# Shaping a nanobody interface against a Bifidobacterium Gp53 family protein

The target was a Gp53 family protein from Bifidobacterium, possibly a single domain of it. The site combined a helical surface, bearing basic residues and a tryptophan, with a loop in which a leucine preceded a run of aspartates.

Target sequence: MRIELTVDVPPAHWVTENGPHGSHWALSRKRRALKELGYLRCLNGARGVHMAKAHVTAYVQYPSNNRADPTNAGPTAKPIIDGFTWAGLWLDDDSAHVLGPDFRREQGTTGVKGLHRIRFVVEDASAVAVGREA

Starting nanobody: EVQLVESGGGLVQAGGSLRLSCAASGFSIRFSILTWYRQAPGKEREWVAAINQVGYSNYADSVKGRFTISRDNSKNTVYLQMNSLKPEDTAVYYCNVKKYSLYEDDETYWGQGTQVTVSS

Predicted structure:
């Protein structure tokens, strides 16, 4: 099984390792908003889908043709994936249940000023976790 | 104060049944992932079963078809119904709760355990 969950991230919620955060409270609000965004996106795009084990690839699309390293999306993607966990996409994300995410750069721009987009490709790997059929 | 209290363990003959309970206090389990682990003397702690906040569950192969995990959010309690018990099911059973946190990393809590002994 393979699903795609595409998340538009407004400039107010985009987080990088070196980006301006303001205060600890500002960062916490961004992470909460991203968790809720991932939660709602998963419910709307993958309702009732459950994976015993999954591999995640995150294709990151930027608002400009700058050469940003897509791994800089890590601080933004992590709370979104936490939202997928709380929507029930998998049993838990803190064991060997979720592999990745692997980050790749999406071609082209988002076409909207300040807007980032992350396309999460989620592939079921539960056959490996289940082992041999009796 | 957050507490997890397991109960329902005891001595039972092989082929028998037990129902374990884990009652949570100090928080709601509604947005929590609930897991049962067990540990026999001299062995590593073993994952047994888990149920997430939307009711999706899974089991270790060794207990699949014999054990059923369930949750009752109104009683703030998770259960493990254990049927067709075998001597190799003898262990201390632990409840684990991973709780959703709005502003922090998720929090994890452990119960103190309840002994299950299956005699041949």
């Amino acid at each position: 099984m393979r699903i795609e969950l595409t998340v538009d991230v407004p400039p107010a919620h985009w987080v990088t390792e070196n980006g301006p955060h303001g205060s600890h409270w500002a960062l916490s609000r961004k992470r909460r908003a991203l968790k809720e965004l991932g939660y709602l996106r998963c419910l709307n795009g993958a309702r009732g889908v459950h994976m015993a084990k999954a591999h995640v690839t995150a294709y990151v699309q930027y608002p400009s043709n700058n050469r940003a390293d897509p791994t800089n999306a890590g601080p933004t993607a992590k709370p979104i994936i936490d939202g997928f966990t709380w929507a029930g996409l998998w049993l838990d994300d803190d064991s060997a249940h979720v592999l990745g995410p692997d980050f790749r750069r999406e071609q082209g721009t988002t076409g909207v000023k300040g807007l980032h987009r992350i396309r999460f490709v989620v592939e079921d790997a539960s056959a490996v976790a289940v082992g041999r059929e009796a | 104060e957050v507490q997890l209290v397991e109960s329902g363990g005891g001595l039972v003959q092989a082929g028998g049944s037990l129902r374990l309970s884990c009652a949570a206090s100090g928080f709601s389990i509604r947005f929590s992932i609930l897991t049962w682990y067990r540990q026999a003397p001299g062995k590593e702690r073993e994952w047994v079963a888990a149920i997430n906040q939307v009711g999706y569950s899974n089991y270790a192969d060794s207990v699949k078809g014999r054990f059923t995990i369930s949750r009752d959010n109104s009683k703030n309690t998770v259960y493990l119904q254990m049927n067709s018990l075998k001597p190799e099911d003898t262990a201390v059973y632990y409840c684990n709760v991973k709780k959703y946190s709005l502003y922090e990393d998720d929090e994890t809590y452990w119960g103190q355990g309840t002994q299950v002994t299956v005699s041949s």

At the start, the nanobody's CDR2 lay against target Leu91, while CDR3 reached target Arg32 and Lys35. All three CDRs touched target Trp86, and binder Lys98 formed salt bridges with target Asp92 and Asp93. All structures and binding outcomes here were computed predictions, and none was measured. Each mutant was built on, and compared with, the best design so far, called the incumbent.

## Mutant 1

Three binder changes came together: asparagine 58 to leucine, tyrosine 100 to glutamine and aspartate 105 to tyrosine. Asn58 had grazed target Ala52 and Leu91, Tyr100 had rested against target Lys35 and Trp86, and Asp105 had no consistent partner.

The mutant was predicted to bind worse, so the starting design stayed. No reliable complex emerged, leaving the responsible change unidentified.

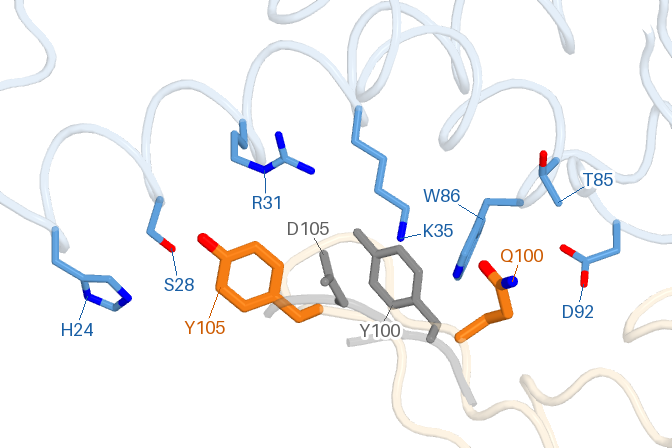
Tyrosine 100 to glutamine and aspartate 105 to tyrosine, with old side chains gray, new ones orange and target residues, including Arg31, Lys35 and Trp86, blue. The close-ups each come from a single predicted structure, whose polar contacts are dashed; a bond that most other predictions lack is treated as absent in the text.

## Mutant 2

The only change was tyrosine 56 to threonine in CDR2, where the ring had lain against target His50 and Leu91.

By the score this was far inferior, and it was dropped. The nanobody could not be placed with confidence. Threonine is much shorter than tyrosine, so this early interface may have depended on the ring's reach.

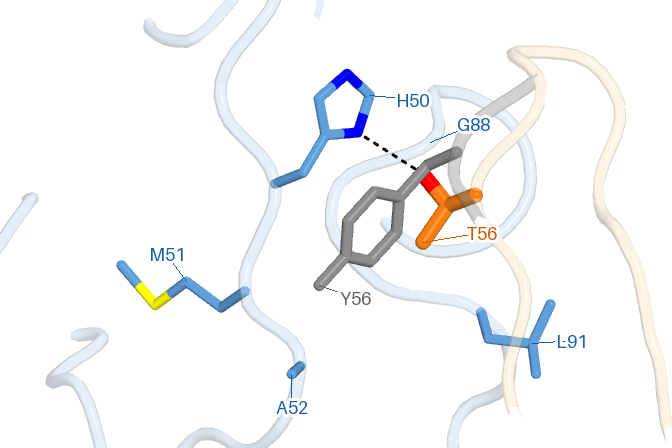
Tyrosine 56 to threonine beside target His50 and Leu91.

## Mutant 3

CDR2 received alanine 50 to lysine and asparagine 58 to aspartate. Ala50 had touched target Leu91, and Asn58 had only brushed target Ala52 and Leu91.

Predicted to bind better, this mutant became the incumbent. Lys50 kept the Leu91 contact and added a salt bridge to target Asp92, while Asp58 lay against target His97 and hydrogen-bonded to it. Binder Tyr56 lost its contact with Leu91. Lysine plausibly suited this loop because its hydrocarbon stem could meet the leucine while its charged tip met an aspartate, although the two changes were not tested separately here.

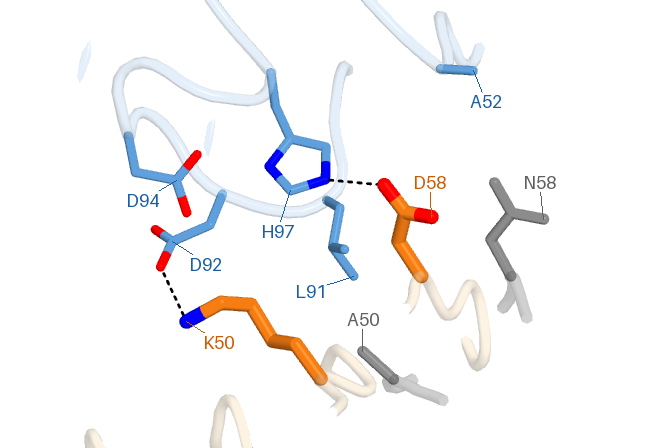
Alanine 50 to lysine and asparagine 58 to aspartate near target Leu91, Asp92, Asp94 and His97.

## Mutant 4

Phenylalanine 31 to asparagine in CDR1 was paired with glutamine 53 to arginine in CDR2. Both old residues had contacted target Trp86, and Gln53 had hydrogen-bonded to the backbone of target Thr85 and Trp86.

The pair was predicted to bind far worse and was discarded. Both replacements still touched Trp86, but Arg53 kept only the backbone bond to that residue. Losing the Thr85 bond, or an aromatic neighbor for the tryptophan, might have been responsible.

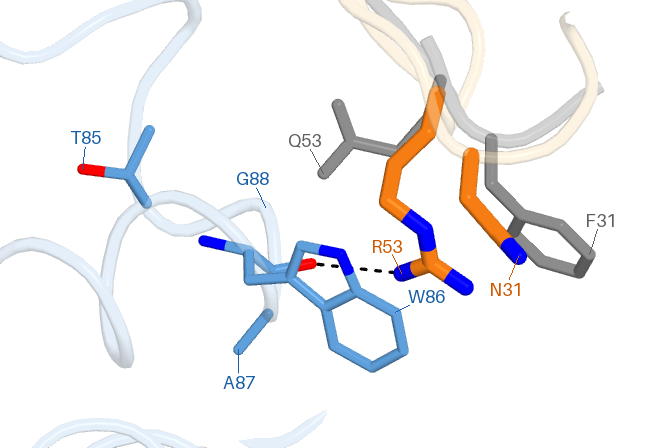
Glutamine 53 to arginine and phenylalanine 31 to asparagine around target Thr85 and Trp86.

## Mutant 5

This mutant combined lysine 50 to alanine, glutamine 53 to arginine and tyrosine 103 to phenylalanine. Lys50 had engaged target Leu91 and Asp92, Gln53 had bonded to target Thr85 and Trp86, and Tyr103 in CDR3 had made a backbone hydrogen bond with target Arg32.

It proved far inferior by the score and was not kept. With no dependable model of the complex, removal of the Asp92 salt bridge was only a reasonable suspect.

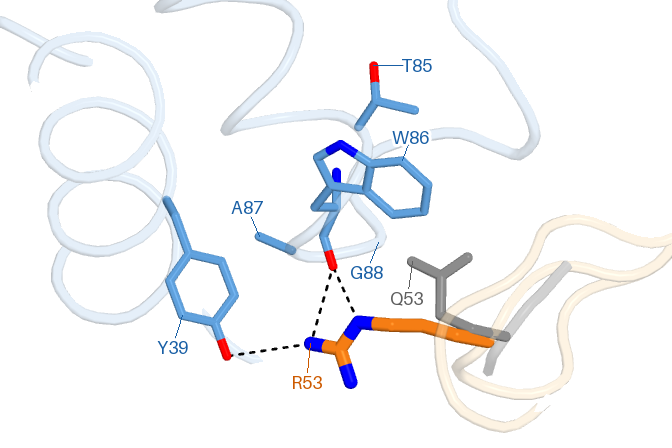
Glutamine 53 to arginine with target Tyr39, Thr85 and Trp86.

## Mutant 6

Glutamine 53 to arginine was next combined with tyrosine 56 to threonine. The glutamine had held the target backbone at Thr85 and Trp86, and the tyrosine had leaned on target His50.

The incumbent stayed, as this mutant was predicted to bind far worse. Its placement was uncertain, so the contacts could not show which CDR2 change mattered.

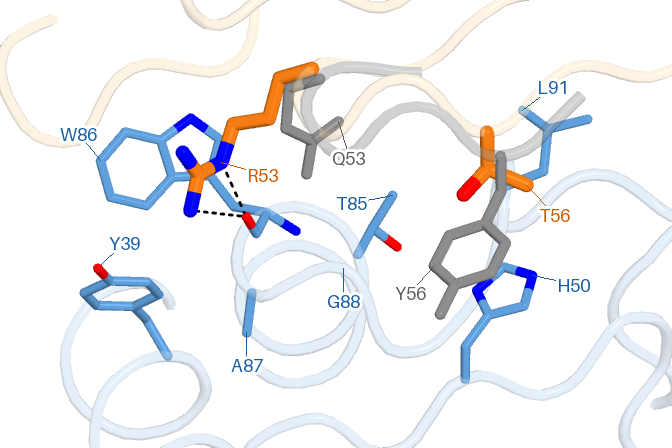
Glutamine 53 to arginine and tyrosine 56 to threonine near target His50, Trp86 and Leu91.

## Mutant 7

Tyrosine 56 to threonine was then made alone in the same incumbent, where the ring's partner was target His50.

The result was far inferior by the score and was set aside. Thr56 still touched His50, and binder Glu104 gained a backbone hydrogen bond to target Lys35, so the contacts did not explain the drop. This change alone could, however, have accounted for mutant 6.

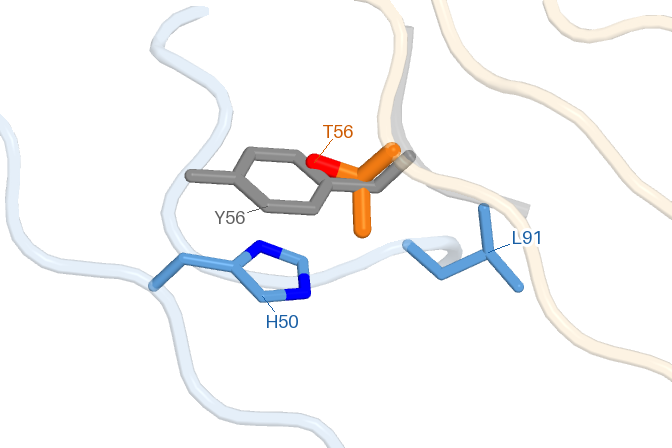
Tyrosine 56 to threonine with target His50 and Leu91.

## Mutant 8

The changes were lysine 50 to serine, aspartate 58 to arginine and tyrosine 100 to histidine. Lys50 had contacted target Leu91 and paired with Asp92, Asp58 had bonded to target His97, and Tyr100 had touched target Trp86.

This combination was predicted to bind far worse and went no further. It gave no trustworthy pose. Serine could not supply the salt bridge and arginine reversed the charge facing His97, so a weaker hold on that loop was a likely contributor.

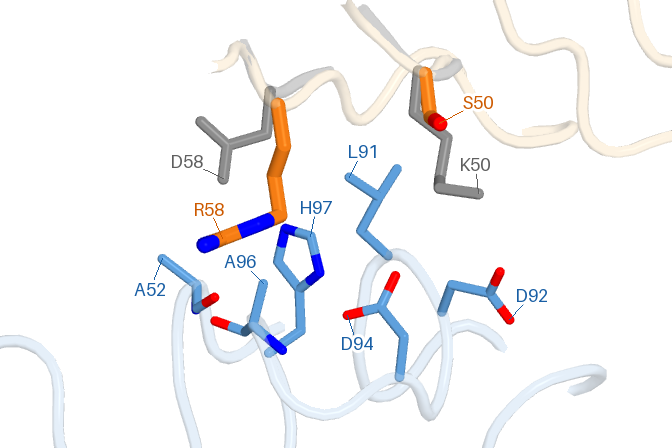
Lysine 50 to serine and aspartate 58 to arginine, laid onto the earlier design's pose, near target Leu91, Asp92 and His97.

## Mutant 9

Valine 54 to phenylalanine enlarged a CDR2 residue that had only skimmed target Gly88.

The mutant was superior by the score and took over as incumbent. Phe54 settled against target Ala87 and Gly88. Elsewhere, binder Leu102 gained contact with target Arg32, and binder Asn52 lost its bond to the backbone of target Trp90. Alanine and glycine leave the main chain accessible, and a broad ring probably covered surface that valine could hardly reach.

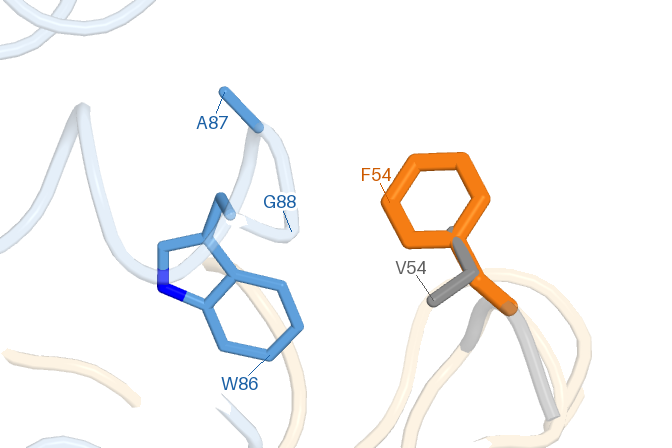
Valine 54 to phenylalanine beside target Trp86, Ala87 and Gly88.

## Mutant 10

Tyrosine 100 to phenylalanine removed the hydroxyl from a CDR3 ring that had contacted target Lys35 and Trp86.

Predicted binding was about the same, and the incumbent remained. Phe100 touched Trp86 but not Lys35. Binder Leu102 shifted from target Arg32 to Glu36, and binder Gln53 and Tyr103 gave up some contact. The hydroxyl appeared dispensable.

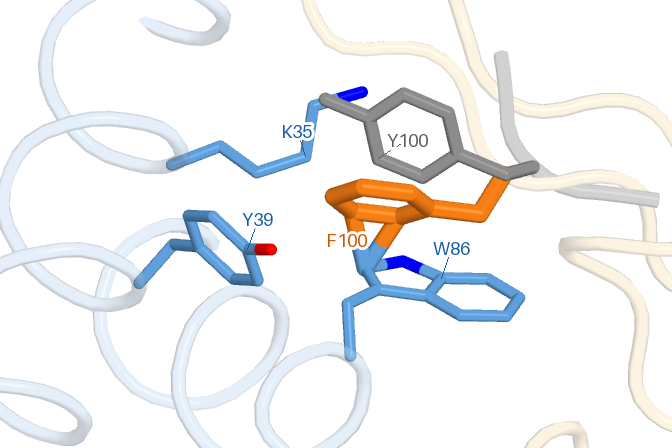
Tyrosine 100 to phenylalanine among target Lys35, Tyr39 and Trp86.

## Mutant 11

Three side chains were trimmed: tyrosine 56 to glycine, serine 57 to glycine and leucine 102 to alanine. Tyr56 had met target His50, Ser57 had grazed target Leu91, and Leu102 had rested on target Arg32.

Far inferior by the score, the mutant was rejected. The glycines made only glancing contact with Leu91, as did Ala102 with Arg32. Lost packing was a likely cause, and adjacent glycines may also have loosened CDR2.

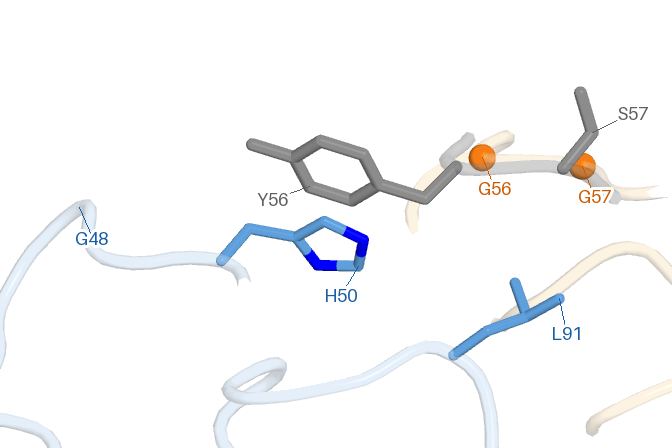
Tyrosine 56 to glycine and serine 57 to glycine near target His50 and Leu91.

## Mutant 12

Tyrosine 100 to leucine put a branched aliphatic side chain in place of the ring against target Lys35 and Trp86.

It came out roughly level by the score and was not adopted. Leu100 kept the Trp86 contact. Binder Leu102 gained contacts with target Lys35, Tyr39 and Trp86, while binder Ile33, Gln53 and Lys98 stopped packing against Trp86. These shifts may have canceled out, and position 100 evidently did not need a ring.

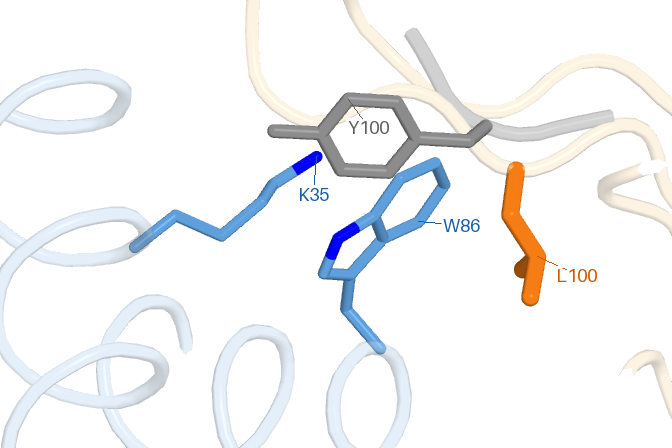
Tyrosine 100 to leucine next to target Lys35 and Trp86.

## Mutant 13

Glutamine 53 to arginine was paired with tyrosine 103 to isoleucine. Gln53 had bonded to the backbone of target Thr85 and Trp86, while Tyr103 had lain against target Arg32 and made a backbone hydrogen bond with target Ser28.

The mutant was predicted to bind about as well as the incumbent, which stayed. Arg53 held Trp86 but not Thr85, and Ile103 scarcely reached Arg32. Binder Asn52 gained a bond to the backbone of target Leu91, while packing around the helices was redistributed. Arginine at 53 was therefore tolerated here, suggesting that its companions or background mattered in the earlier losses.

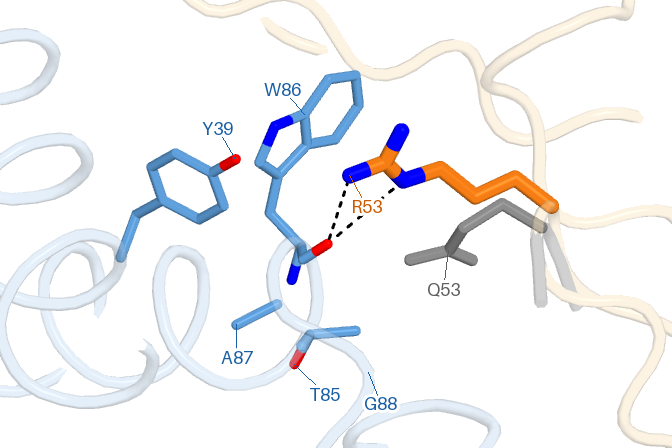
Glutamine 53 to arginine near target Thr85, Trp86 and Ala87.

## Mutant 14

Each CDR received a change: serine 32 to arginine, aspartate 58 to serine and lysine 98 to valine. Binder Ser32 had brushed target Trp86, Asp58 had bonded to target His97, and Lys98 had touched Trp86 while bridging target Asp92 and Asp93.

By the score it was far inferior, and it was abandoned. No convincing complex was found. Removing a positive charge from the acidic loop seemed a likely cause, though either other change could have contributed.

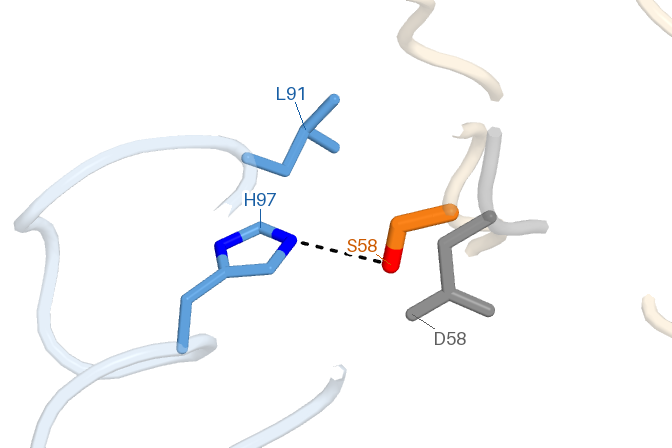
Aspartate 58 to serine beside target Leu91 and His97.

## Mutant 15

This mutant joined glutamine 53 to arginine, tyrosine 100 to leucine and tyrosine 103 to isoleucine. On the target, Gln53 had engaged Thr85 and Trp86, Tyr100 had touched Lys35 and Trp86, and Tyr103 had contacted Ser28 and Arg32.

It was predicted to bind better, and all three changes were carried forward. Arg53 and Leu100 both lay against Trp86, with Arg53 also bonding to its backbone, and Ile103 sat against Arg32. Binder Leu102 moved from target Arg32 to Lys35 and Tyr39, and binder Asn52 bonded to the backbone of target Leu91. Binder Ile33 and Lys98 left Trp86.

These changes had been neutral when split between mutants 12 and 13. Together, the smaller side chains may have let CDR3 fit the helical surface more closely, but no single change earned the credit.

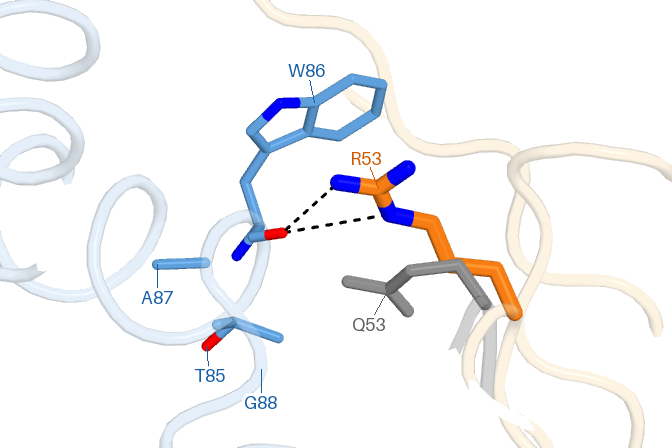
Glutamine 53 to arginine with target Thr85, Trp86, Ala87 and Gly88.

## Mutant 16

Tyrosine 56 to threonine was made in the new incumbent, where the ring still rested on target His50.

Predicted binding was essentially unchanged, and tyrosine was retained. Thr56 kept the His50 contact, while binder Asn52 lost its bond to the backbone of target Leu91. The interface had perhaps gained enough support elsewhere to absorb a change that was very costly in mutants 2 and 7.

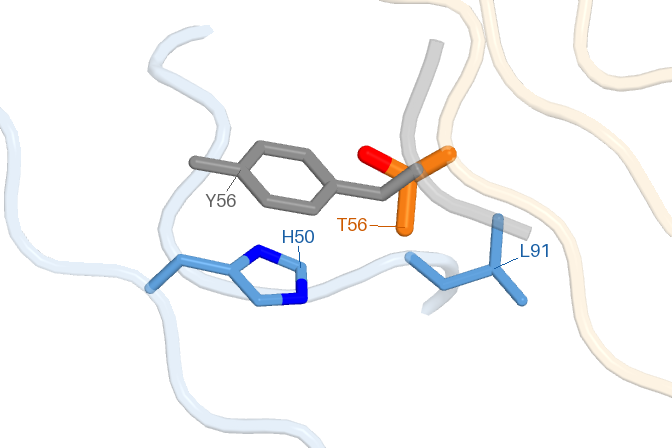
Tyrosine 56 to threonine near target His50 and Leu91.

## Mutant 17

CDR3 received lysine 98 to tyrosine, leucine 100 to tyrosine and leucine 102 to tryptophan. Lys98 had bridged target Asp92 and Asp93, Leu100 had touched target Trp86, and Leu102 had contacted target Lys35, Tyr39 and Trp86.

The mutant was predicted to bind far worse, leaving the incumbent in place. Tyr98 lost the salt bridges and merely grazed target Asp82. Tyr100 met target Lys35 and Trp86, and Trp102 lay on target Glu36 and Tyr39. Binder Ile103 lost target Arg32, and binder Glu104 lost its backbone bond to Lys35. Since Tyr100 had been tolerated in mutant 13, the missing charge or the bulk at 102 probably explained more of the drop.

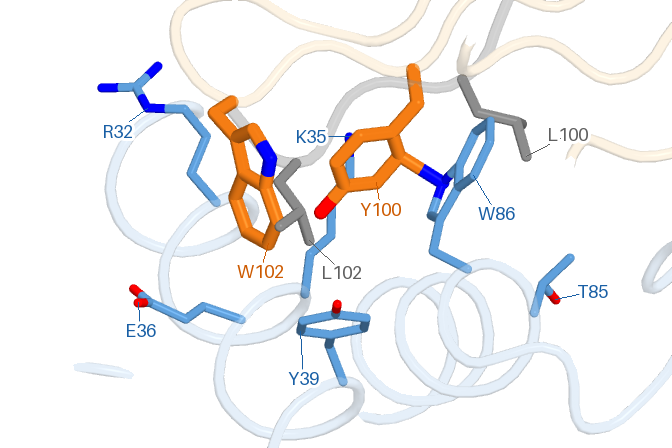
Leucine 102 to tryptophan and leucine 100 to tyrosine among target Lys35, Glu36, Tyr39 and Trp86.

## The resulting design and what the target favored

The best design was mutant 15, which had a confidently modelled interface and was predicted to bind far better than the start. It differed from the start at Lys50, Arg53, Phe54, Asp58, Leu100 and Ile103.

Final nanobody: EVQLVESGGGLVQAGGSLRLSCAASGFSIRFSILTWYRQAPGKEREWVAKINRFGYSDYADSVKGRFTISRDNSKNTVYLQMNSLKPEDTAVYYCNVKKLSLIEDDETYWGQGTQVTVSS

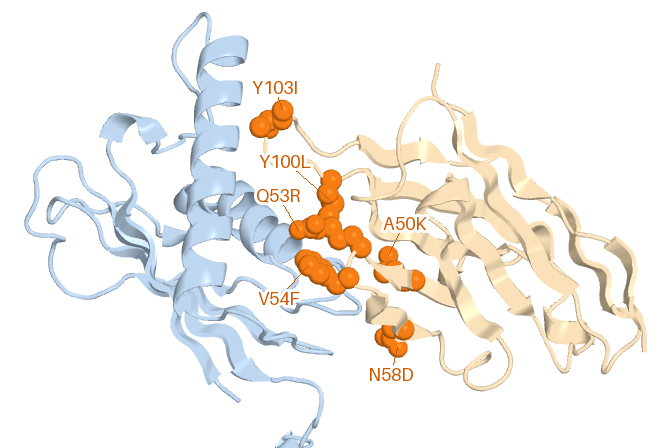
The whole final complex, with the target pale blue, the binder pale orange and side chains that differ from the start as orange spheres.

At the target's acidic loop, the predictions favored long, positive side chains. Binder Lys50 paired with target Asp92 and Asp94 while lying against Leu91, and binder Lys98 paired with target Asp92 and Asp93. Beside them, binder Asp58 offered target His97 a hydrogen-bond partner.

On the helices, they favored mostly hydrophobic cover. Binder Phe31, Leu100 and Leu102 gathered around target Trp86, with a hydrogen-bond donor at binder position 53 holding its backbone. A ring at binder position 54 covered target Ala87 and Gly88, the only gain traced to a single change. Position 100 accepted tyrosine, phenylalanine or leucine, with leucine preferred to tyrosine alongside Arg53 and Ile103. Binder Asp105 and Asp106 paired with target Arg31 and Lys35, respectively, though neither was tested alone.

The predictions argued against removing either lysine, stripping the side chains at binder positions 56, 57 and 102, or loading CDR3 with large aromatics, although each warning came from combined changes. They also favored keeping binder Tyr56 against target His50, since threonine was tolerated there only after the rest of the interface had improved.